The target is a KaiB domain-containing protein from Hymenobacteraceae.

Target sequence: MHVFQLYINGHSPNSIEAVDTLLKICRENLNGNYQLDIIDIQKEPDKAEEAGIIAIPTLIRIAPTPVNRIIGALNVRSRVLAGLGIPSMHK

Starting nanobody, numbered sequentially along the chain: QVQLQESGGGLVQAGGSLRLSCAASGRTSSIVEIGWFRQAPGKEREFVATVRASSGSIVYADFVKGRFTLSRDNAKNMVYLQMNSLKPEDTAVYYCGALYINRSDKSIRYTTYWGQGTQVTVSS

In silico complex, binder last:
Amino acid sequence: MHVFQLYINGHSPNSIEAVDTLLKICRENLNGNYQLDIIDIQKEPDKAEEAGIIAIPTLIRIAPTPVNRIIGALNVRSRVLAGLGIPSMHK
Amino acid sequence: QVQLQESGGGLVQAGGSLRLSCAASGRTSSIVEIGWFRQAPGKEREFVATVRASSGSIVYADFVKGRFTLSRDNAKNMVYLQMNSLKPEDTAVYYCGALYINRSDKSIRYTTYWGQGTQVTVSS
């Protein structure tokens, strides 16, 4: 099972687009076998600091190991897939 | 939390049709997307079709090619999959899946609830 955290700043257009893009990728490639937590850095500044968040949006894959993160460019599907460890082709 | 119950599966000859139904109950207002997935023997579960609750926008997997139509009845919390021109390769357990949003005091969590599935068998 894949476990993700997406760090965002409020309801900005970039944050909304990032969530929508990620949900589409997860539906198509993980077939519903995932958990996604959305964390607003303004509501949880201590959690963002502890995680070392330096730019928004940042996506962190907690599981499967190893932990991986993607900073920015969440609108680029192939980069998101590669960073998440999801094959671009089904194999 | 939500509960999903599928119905309408069965045995049908190739070229035939079936209509699957999914009844959603519980906190259905927290469902953001709902639809159908399928799992053939020895294969992983795959996406078939979903509808976005807010917009009514529908997405189909490429293999559907206009053979299946997803629809919903919001008043009854029902989602339907009309399957036409069925082929033996459509044989699978069909699952209703609902993407659920859980808002806590500190975060938002998306997770999927699943029904028990309904068997569809297409004979040649």
């Amino acid at each position: 099972m894949h476990v993700f955290q997406l760090y965002i700043n409020g309801h900005s257009p970039n944050s909304i687009e990032a969530v929508d893009t990620l949900l589409k990728i997860c539906r198509e490639n993980l077939n519903g076998n995932y958990q996604l937590d959305i964390i607003d850095i303004q509501k949880e500044p201590d959690k963002a600091e502890e995680a070392g968040i330096i730019a928004i949006p940042t996506l962190i894959r907690i599981a499967p190991t190893p932990v991986n993160r993607i900073i920015g460019a969440l609108n680029v599907r192939s980069r998101v897939l590669a960073g998440l460890g999801i094959p671009s082709m089904h194999k | 939390q939500v509960q999903l119950q599928e119905s309408g599966g069965g045995l049908v000859q190739a070229g035939g049709s079936l209509r699957l139904s999914c009844a959603a109950s519980g906190r259905t207002s927290s469902i953001v997307e709902i639809g159908w997935f399928r799992q053939a023997p020895g294969k992983e579960r795959e996406f078939v079709a979903t509808v976005r609750a807010s917009s009514g926008s529908i997405v189909y997997a490429d293999f559907v090619k206009g053979r299946f139509t997803l629809s919903r009845d919001n008043a009854k919390n029902m989602v339907y999959l009309q399957m036409n021109s069925l082929k033996p390769e459509d044989t699978a357990v069909y699952y209703c899946g609902a993407l659920y949003i859980n808002r806590s005091d500190k975060s938002i969590r998306y997770t999927t609830y699943w029904g028990q599935g309904t068997q569809v068998t297409v004979s040649s």

All structures and outcomes described here were computed, and none was measured.

## Mutant 1: R109N+Y110L

In the binder's CDR3, R109 touched target Q35 and formed a salt bridge with D37, while Y110 lay against target L23, L36 and I38 and shared a backbone hydrogen bond with L36. Replacing both was predicted to be harmful. The mutant could not be placed reliably, and neither mutation could be blamed separately.

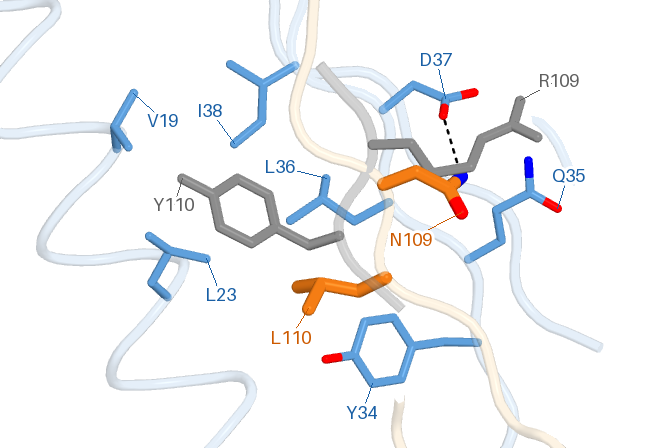
R109N+Y110L, with old side chains gray, new ones orange, and target residues including L23, L36 and D37 blue. Only one of the repeated predictions is pictured each time, with dashes for its possible hydrogen bonds; a bond that most other predictions lack is treated as absent in the text.

## Mutant 2: Y110W

Back on the starting design, Y110W enlarged the ring facing target L23, L36 and I38. Computed binding went down. No dependable binding mode emerged, perhaps because the indole was too bulky for this hydrophobic patch.

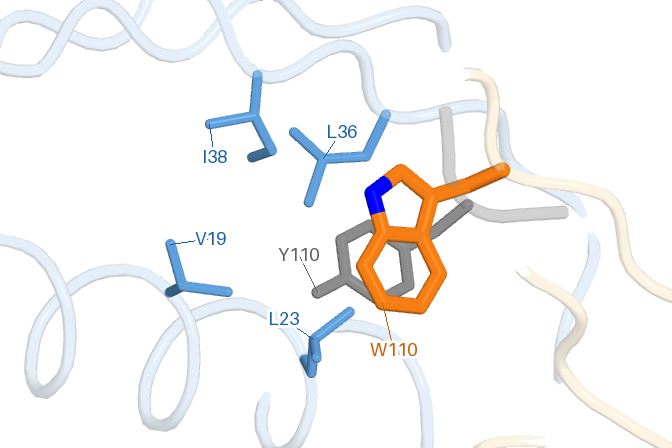
Y110W laid onto the earlier design's pose, with target V19, L23, L36 and I38.

## Mutant 3: I108D

CDR3 residue I108, which touched target I38 and hydrogen-bonded to it backbone to backbone, became aspartate. This was predicted to stabilize the complex, and the mutant became the running best. D108 kept both interactions, and neighbouring S107 now reached target I39. The position evidently did not need a hydrophobic side chain, and aspartate may have let the loop settle differently.

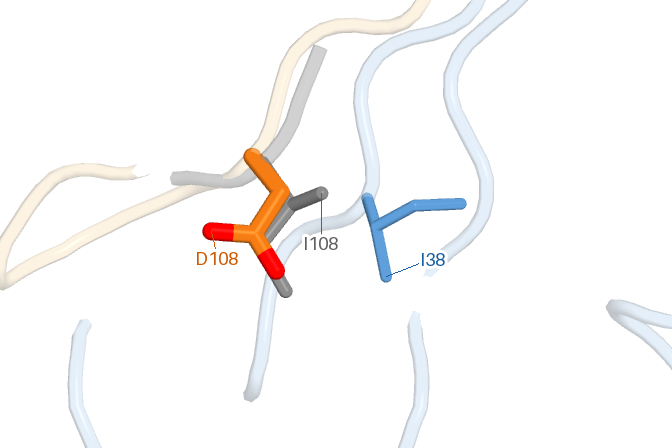
I108D beside target I38.

## Mutant 4: Y110R

Y110R put a flexible, charged side chain where the ring had met target L23, L36 and I38. The modelled interface deteriorated sharply. The binder's placement became uncertain, plausibly because these nonpolar residues could not compensate for burying a charge.

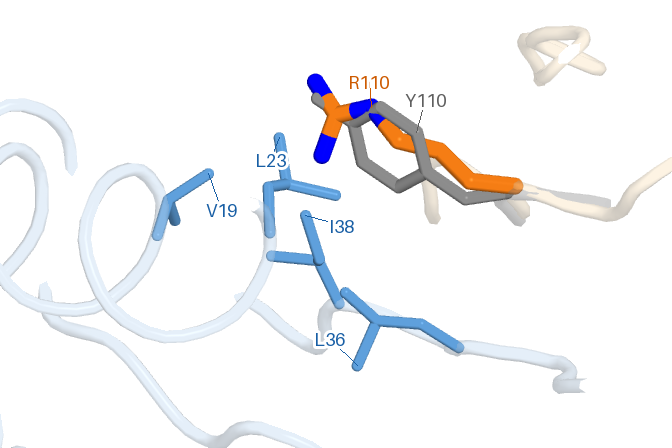
Y110R with target V19, L23, L36 and I38.

## Mutant 5: T112I

In the running best, CDR3 residue T112 rested against target G32 and hydrogen-bonded to its backbone. Isoleucine here was predicted to diminish binding greatly. No trustworthy arrangement was found. Isoleucine keeps threonine's branching but lacks its hydroxyl, which suggested that the hydrogen bond mattered.

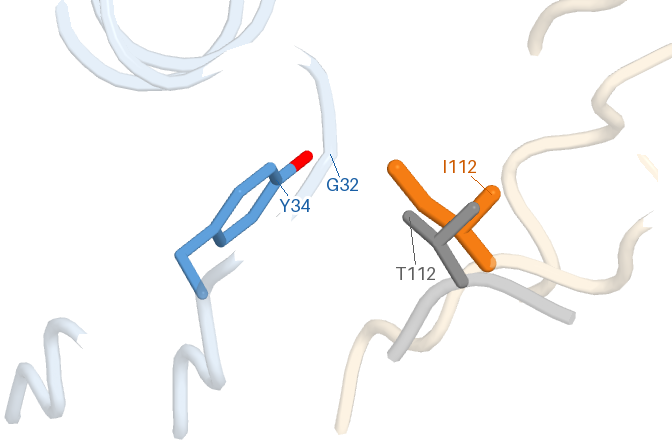
T112I near target G32 and Y34.

## Mutant 6: I34M+D108I

I34M changed a CDR1 residue with no steady target contact, and D108I restored isoleucine opposite target I38. The pair was predicted to destabilize the complex. Its contacts could not be assigned. Undoing the earlier gain at 108 was the simplest explanation, although the methionine may have contributed.

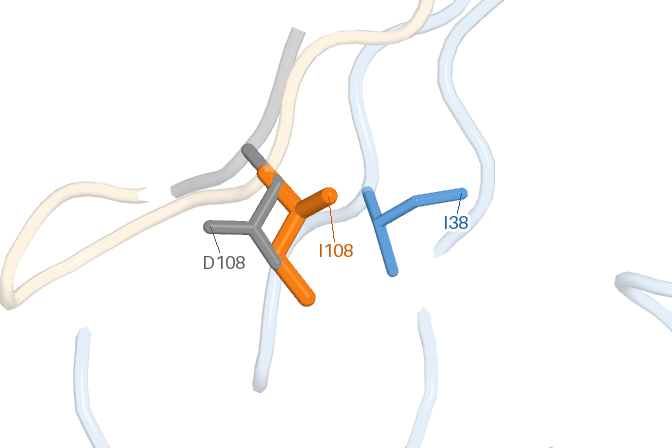
D108I beside target I38.

## Mutant 7: D105N+T112I

D105N neutralized a CDR3 residue that only grazed target K43, while T112I again removed the hydroxyl bonded to target G32. Computed binding went down steeply. The geometry was unresolved, and since T112I alone had fared similarly, little could be learned about D105N.

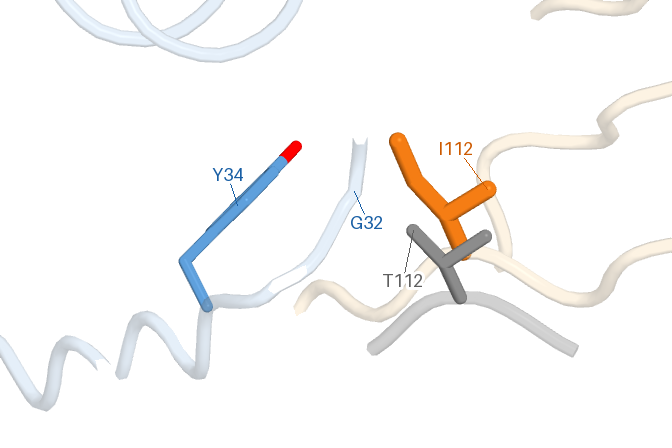
The T112I mutation of this pair, with target G32 and Y34.

## Mutant 8: R109P

Proline replaced binder R109, the partner of target Q35 and D37. The mutation was predicted to be very harmful, leaving no well-defined complex. Proline cannot make the salt bridge, and its ring probably also distorted the backbone between binder residues 108 and 110, both paired with the target strand.

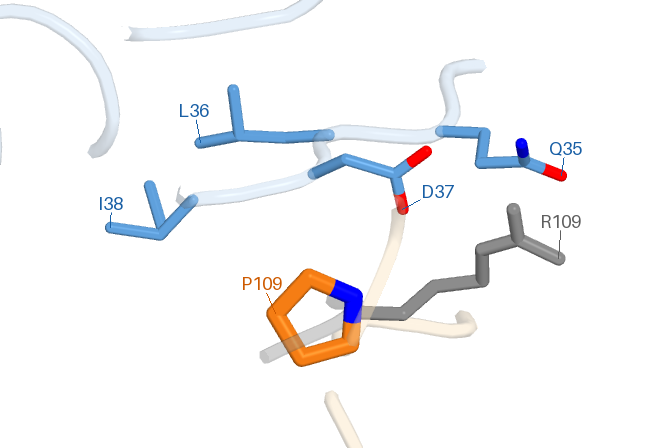
R109P laid onto the earlier design's pose, with target Q35, L36, D37 and I38.

## Mutant 9: T112A

T112A trimmed the side chain that touched and hydrogen-bonded to target G32. This was predicted to destabilize the complex severely, and the binder had no reliable position. With both a smaller and a larger nonpolar residue faring badly, the missing hydroxyl was a likelier cause than crowding.

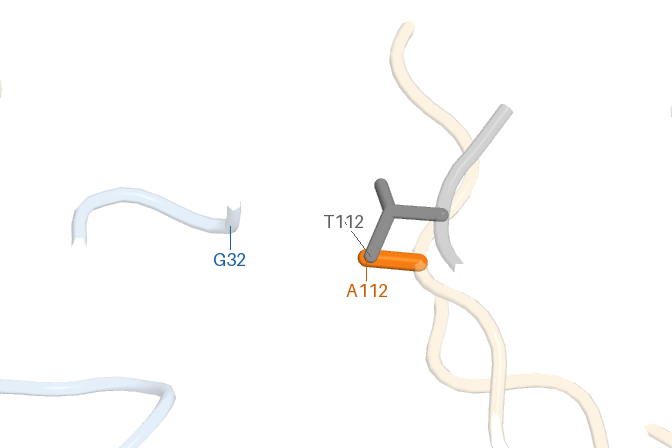
T112A next to target G32.

## Mutant 10: Y110F

Y110F removed only the hydroxyl from the ring lying against target L23, L36 and I38. It was predicted to be harmless, and the running best kept tyrosine. F110 retained those contacts and the backbone bond to L36, so the ring appeared to be what counted.

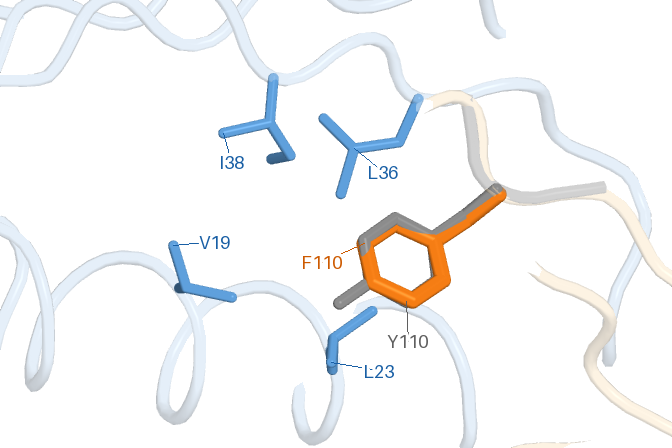
Y110F with target V19, L23, L36 and I38.

## Mutant 11: Y110W

Tryptophan again replaced the tyrosine facing target L23, L36 and I38, now with D108 in the binder. Computed binding fell far below that of the running best. Once more the complex was poorly defined, suggesting that D108 had made no room for a larger ring.

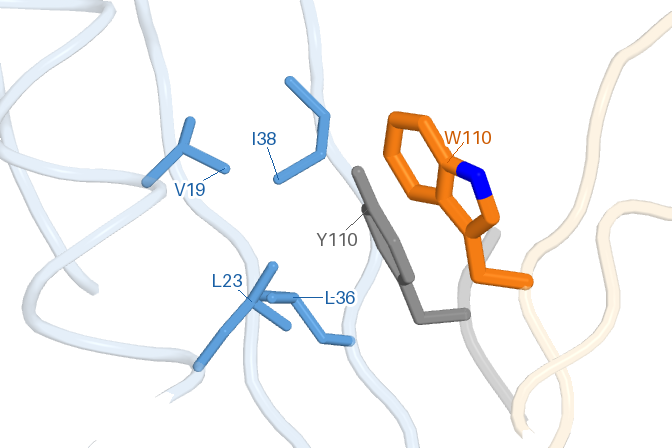
Y110W superimposed on the earlier design's pose, beside target V19, L23, L36 and I38.

## Mutant 12: S29F

S29, a CDR1 residue without lasting target contact, became phenylalanine. Computed binding was essentially unchanged, and the mutation was not kept. F29 found no steady partner either, presumably being too far from the target.

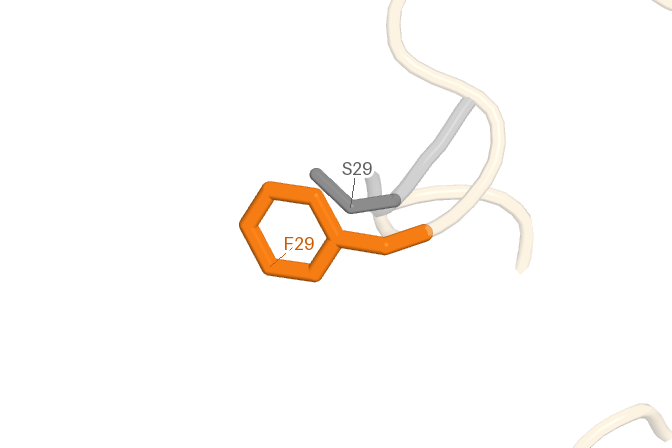
S29F, with no target residue close enough to draw.

## Mutant 13: S107F

S107F placed an aromatic ring at the CDR3 position touching target I39. It was predicted to boost binding and joined D108 in the running best. F107 lay across target D37 and I39, probably covering more of the strand than serine could. Elsewhere, binder R52 gained a salt bridge with target D20 and binder V59 met target R27, while D108 lost its packing against target I38. Some of the benefit may therefore have come from a broader adjustment.

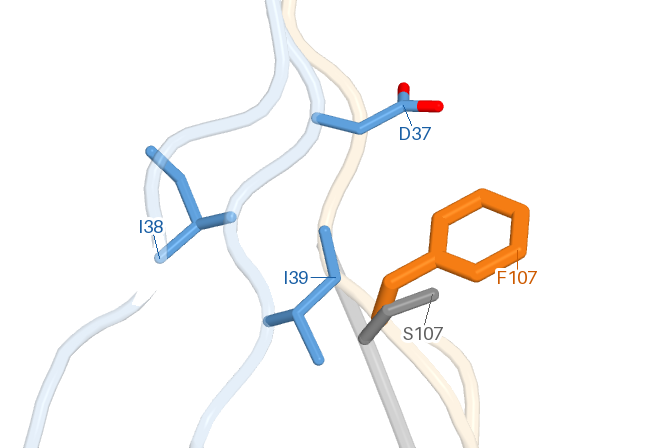
S107F with target D37, I38 and I39.

## Mutant 14: L99A+T111Q

Both mutations fell in CDR3, where L99 brushed target L23 and Y34, and T111 leaned on target Q35. The modelled interface improved, and both were carried forward. A99 and Q111 each made only glancing contact with target Y34, while framework F47 gained contact with target E28 and binder V59 left target R27. These contacts did not readily explain the gain, and neither mutation was tested alone.

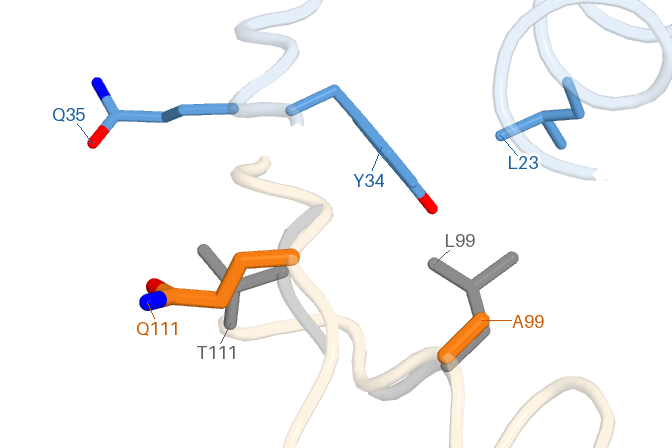
L99A+T111Q with target L23, Y34 and Q35.

## Mutant 15: Y110F

On the new running best, phenylalanine again replaced the tyrosine against target L23, L36 and I38. Computed binding held about level, so tyrosine stayed. F110 preserved the old interactions and added target V19, and binder V59 regained target R27. The hydroxyl again seemed dispensable.

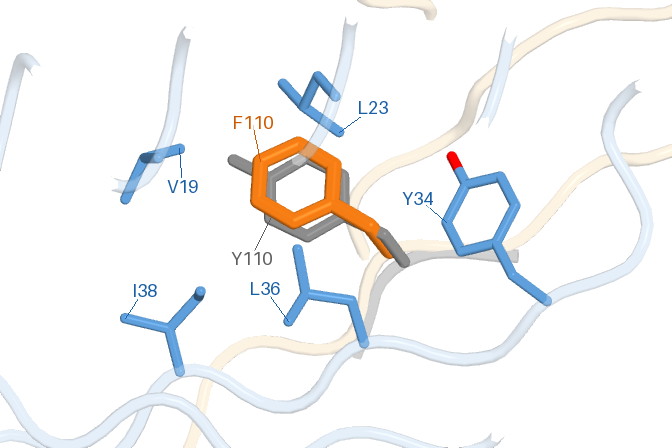
Y110F among target V19, L23, Y34, L36 and I38.

## Mutant 16: Y110Q+T112F

Y110Q removed the ring from target L23, L36 and I38, and T112F replaced the threonine bonded to target G32. Together they were predicted to diminish binding drastically. Q110 kept the backbone bond to L36 and hydrogen-bonded to target Y34, but lost the hydrophobic packing. F112 touched target G32 and Y34 without threonine's hydrogen bond. The new contacts apparently could not repay these losses, though each mutation's share was unknown.

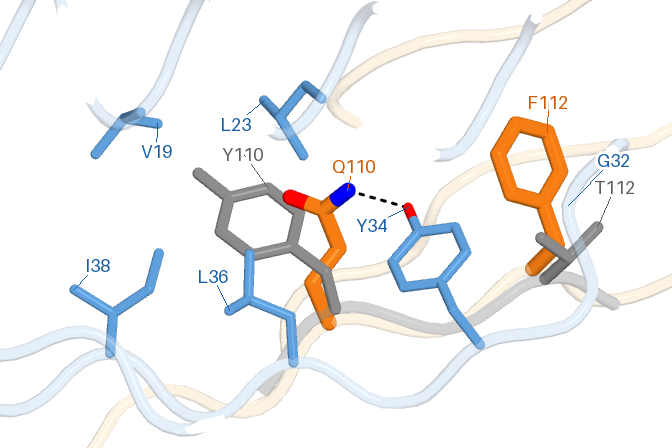
Y110Q+T112F with target L23, G32, Y34, L36 and I38.

## Mutant 17: D108E+T112G

D108E lengthened the acidic residue whose backbone paired with target I38, and T112G deleted the side chain bonded to target G32. The combination was predicted to be strongly harmful, and no contacts could be read with confidence. Loss of the hydroxyl would fit every other mutant at 112, but an effect of glutamate could not be excluded.

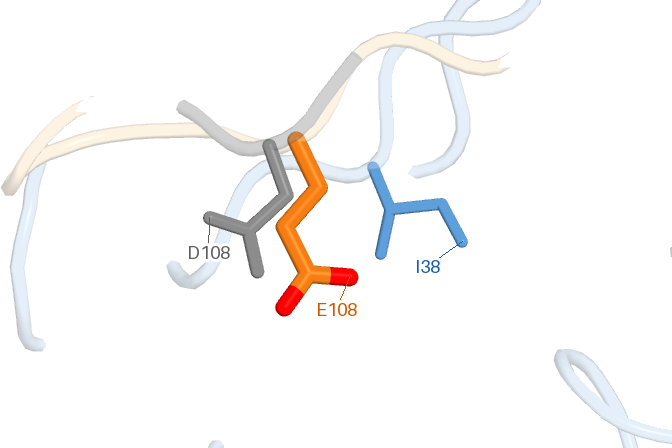
D108E beside target I38.

## The overall best

Mutant 14 was the overall best. It carried L99A+S107F+I108D+T111Q, had a confidently modelled interface, and was predicted to bind far better than the starting nanobody.

Final sequence: QVQLQESGGGLVQAGGSLRLSCAASGRTSSIVEIGWFRQAPGKEREFVATVRASSGSIVYADFVKGRFTLSRDNAKNMVYLQMNSLKPEDTAVYYCGAAYINRSDKFDRYQTYWGQGTQVTVSS

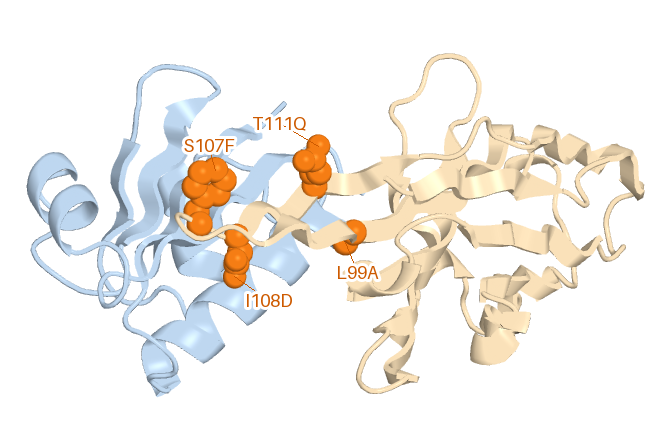
The whole final complex, with the target pale blue, the binder pale orange, and side chains that differ from the start as orange spheres.

## What this target wants

The predictions favored a CDR3 running along the target's strand, with backbone hydrogen bonds from binder 108 to target I38 and from binder 110 to target L36. Within that loop they preferred phenylalanine over serine at 107, aspartate over isoleucine at 108, and arginine at 109 opposite target D37. Position 110 did best with tyrosine or phenylalanine against target L23, L36 and I38, and position 112 with threonine bonded to target G32. A99 and Q111 were favored as a pair.

The rest of the modelled interface was never varied. Binder E33 and K106 formed salt bridges with target R27 and E44 respectively, binder T50 touched R27, and framework F37, R45, F47 and W114 met the target between R27 and G32.

The predictions argued against tryptophan or arginine at 110, proline at 109, and losing the hydroxyl at 112. Leucine or glutamine at 110, asparagine at 109 and glutamate at 108 appeared only in unfavorable double mutants, so the case against each was weaker.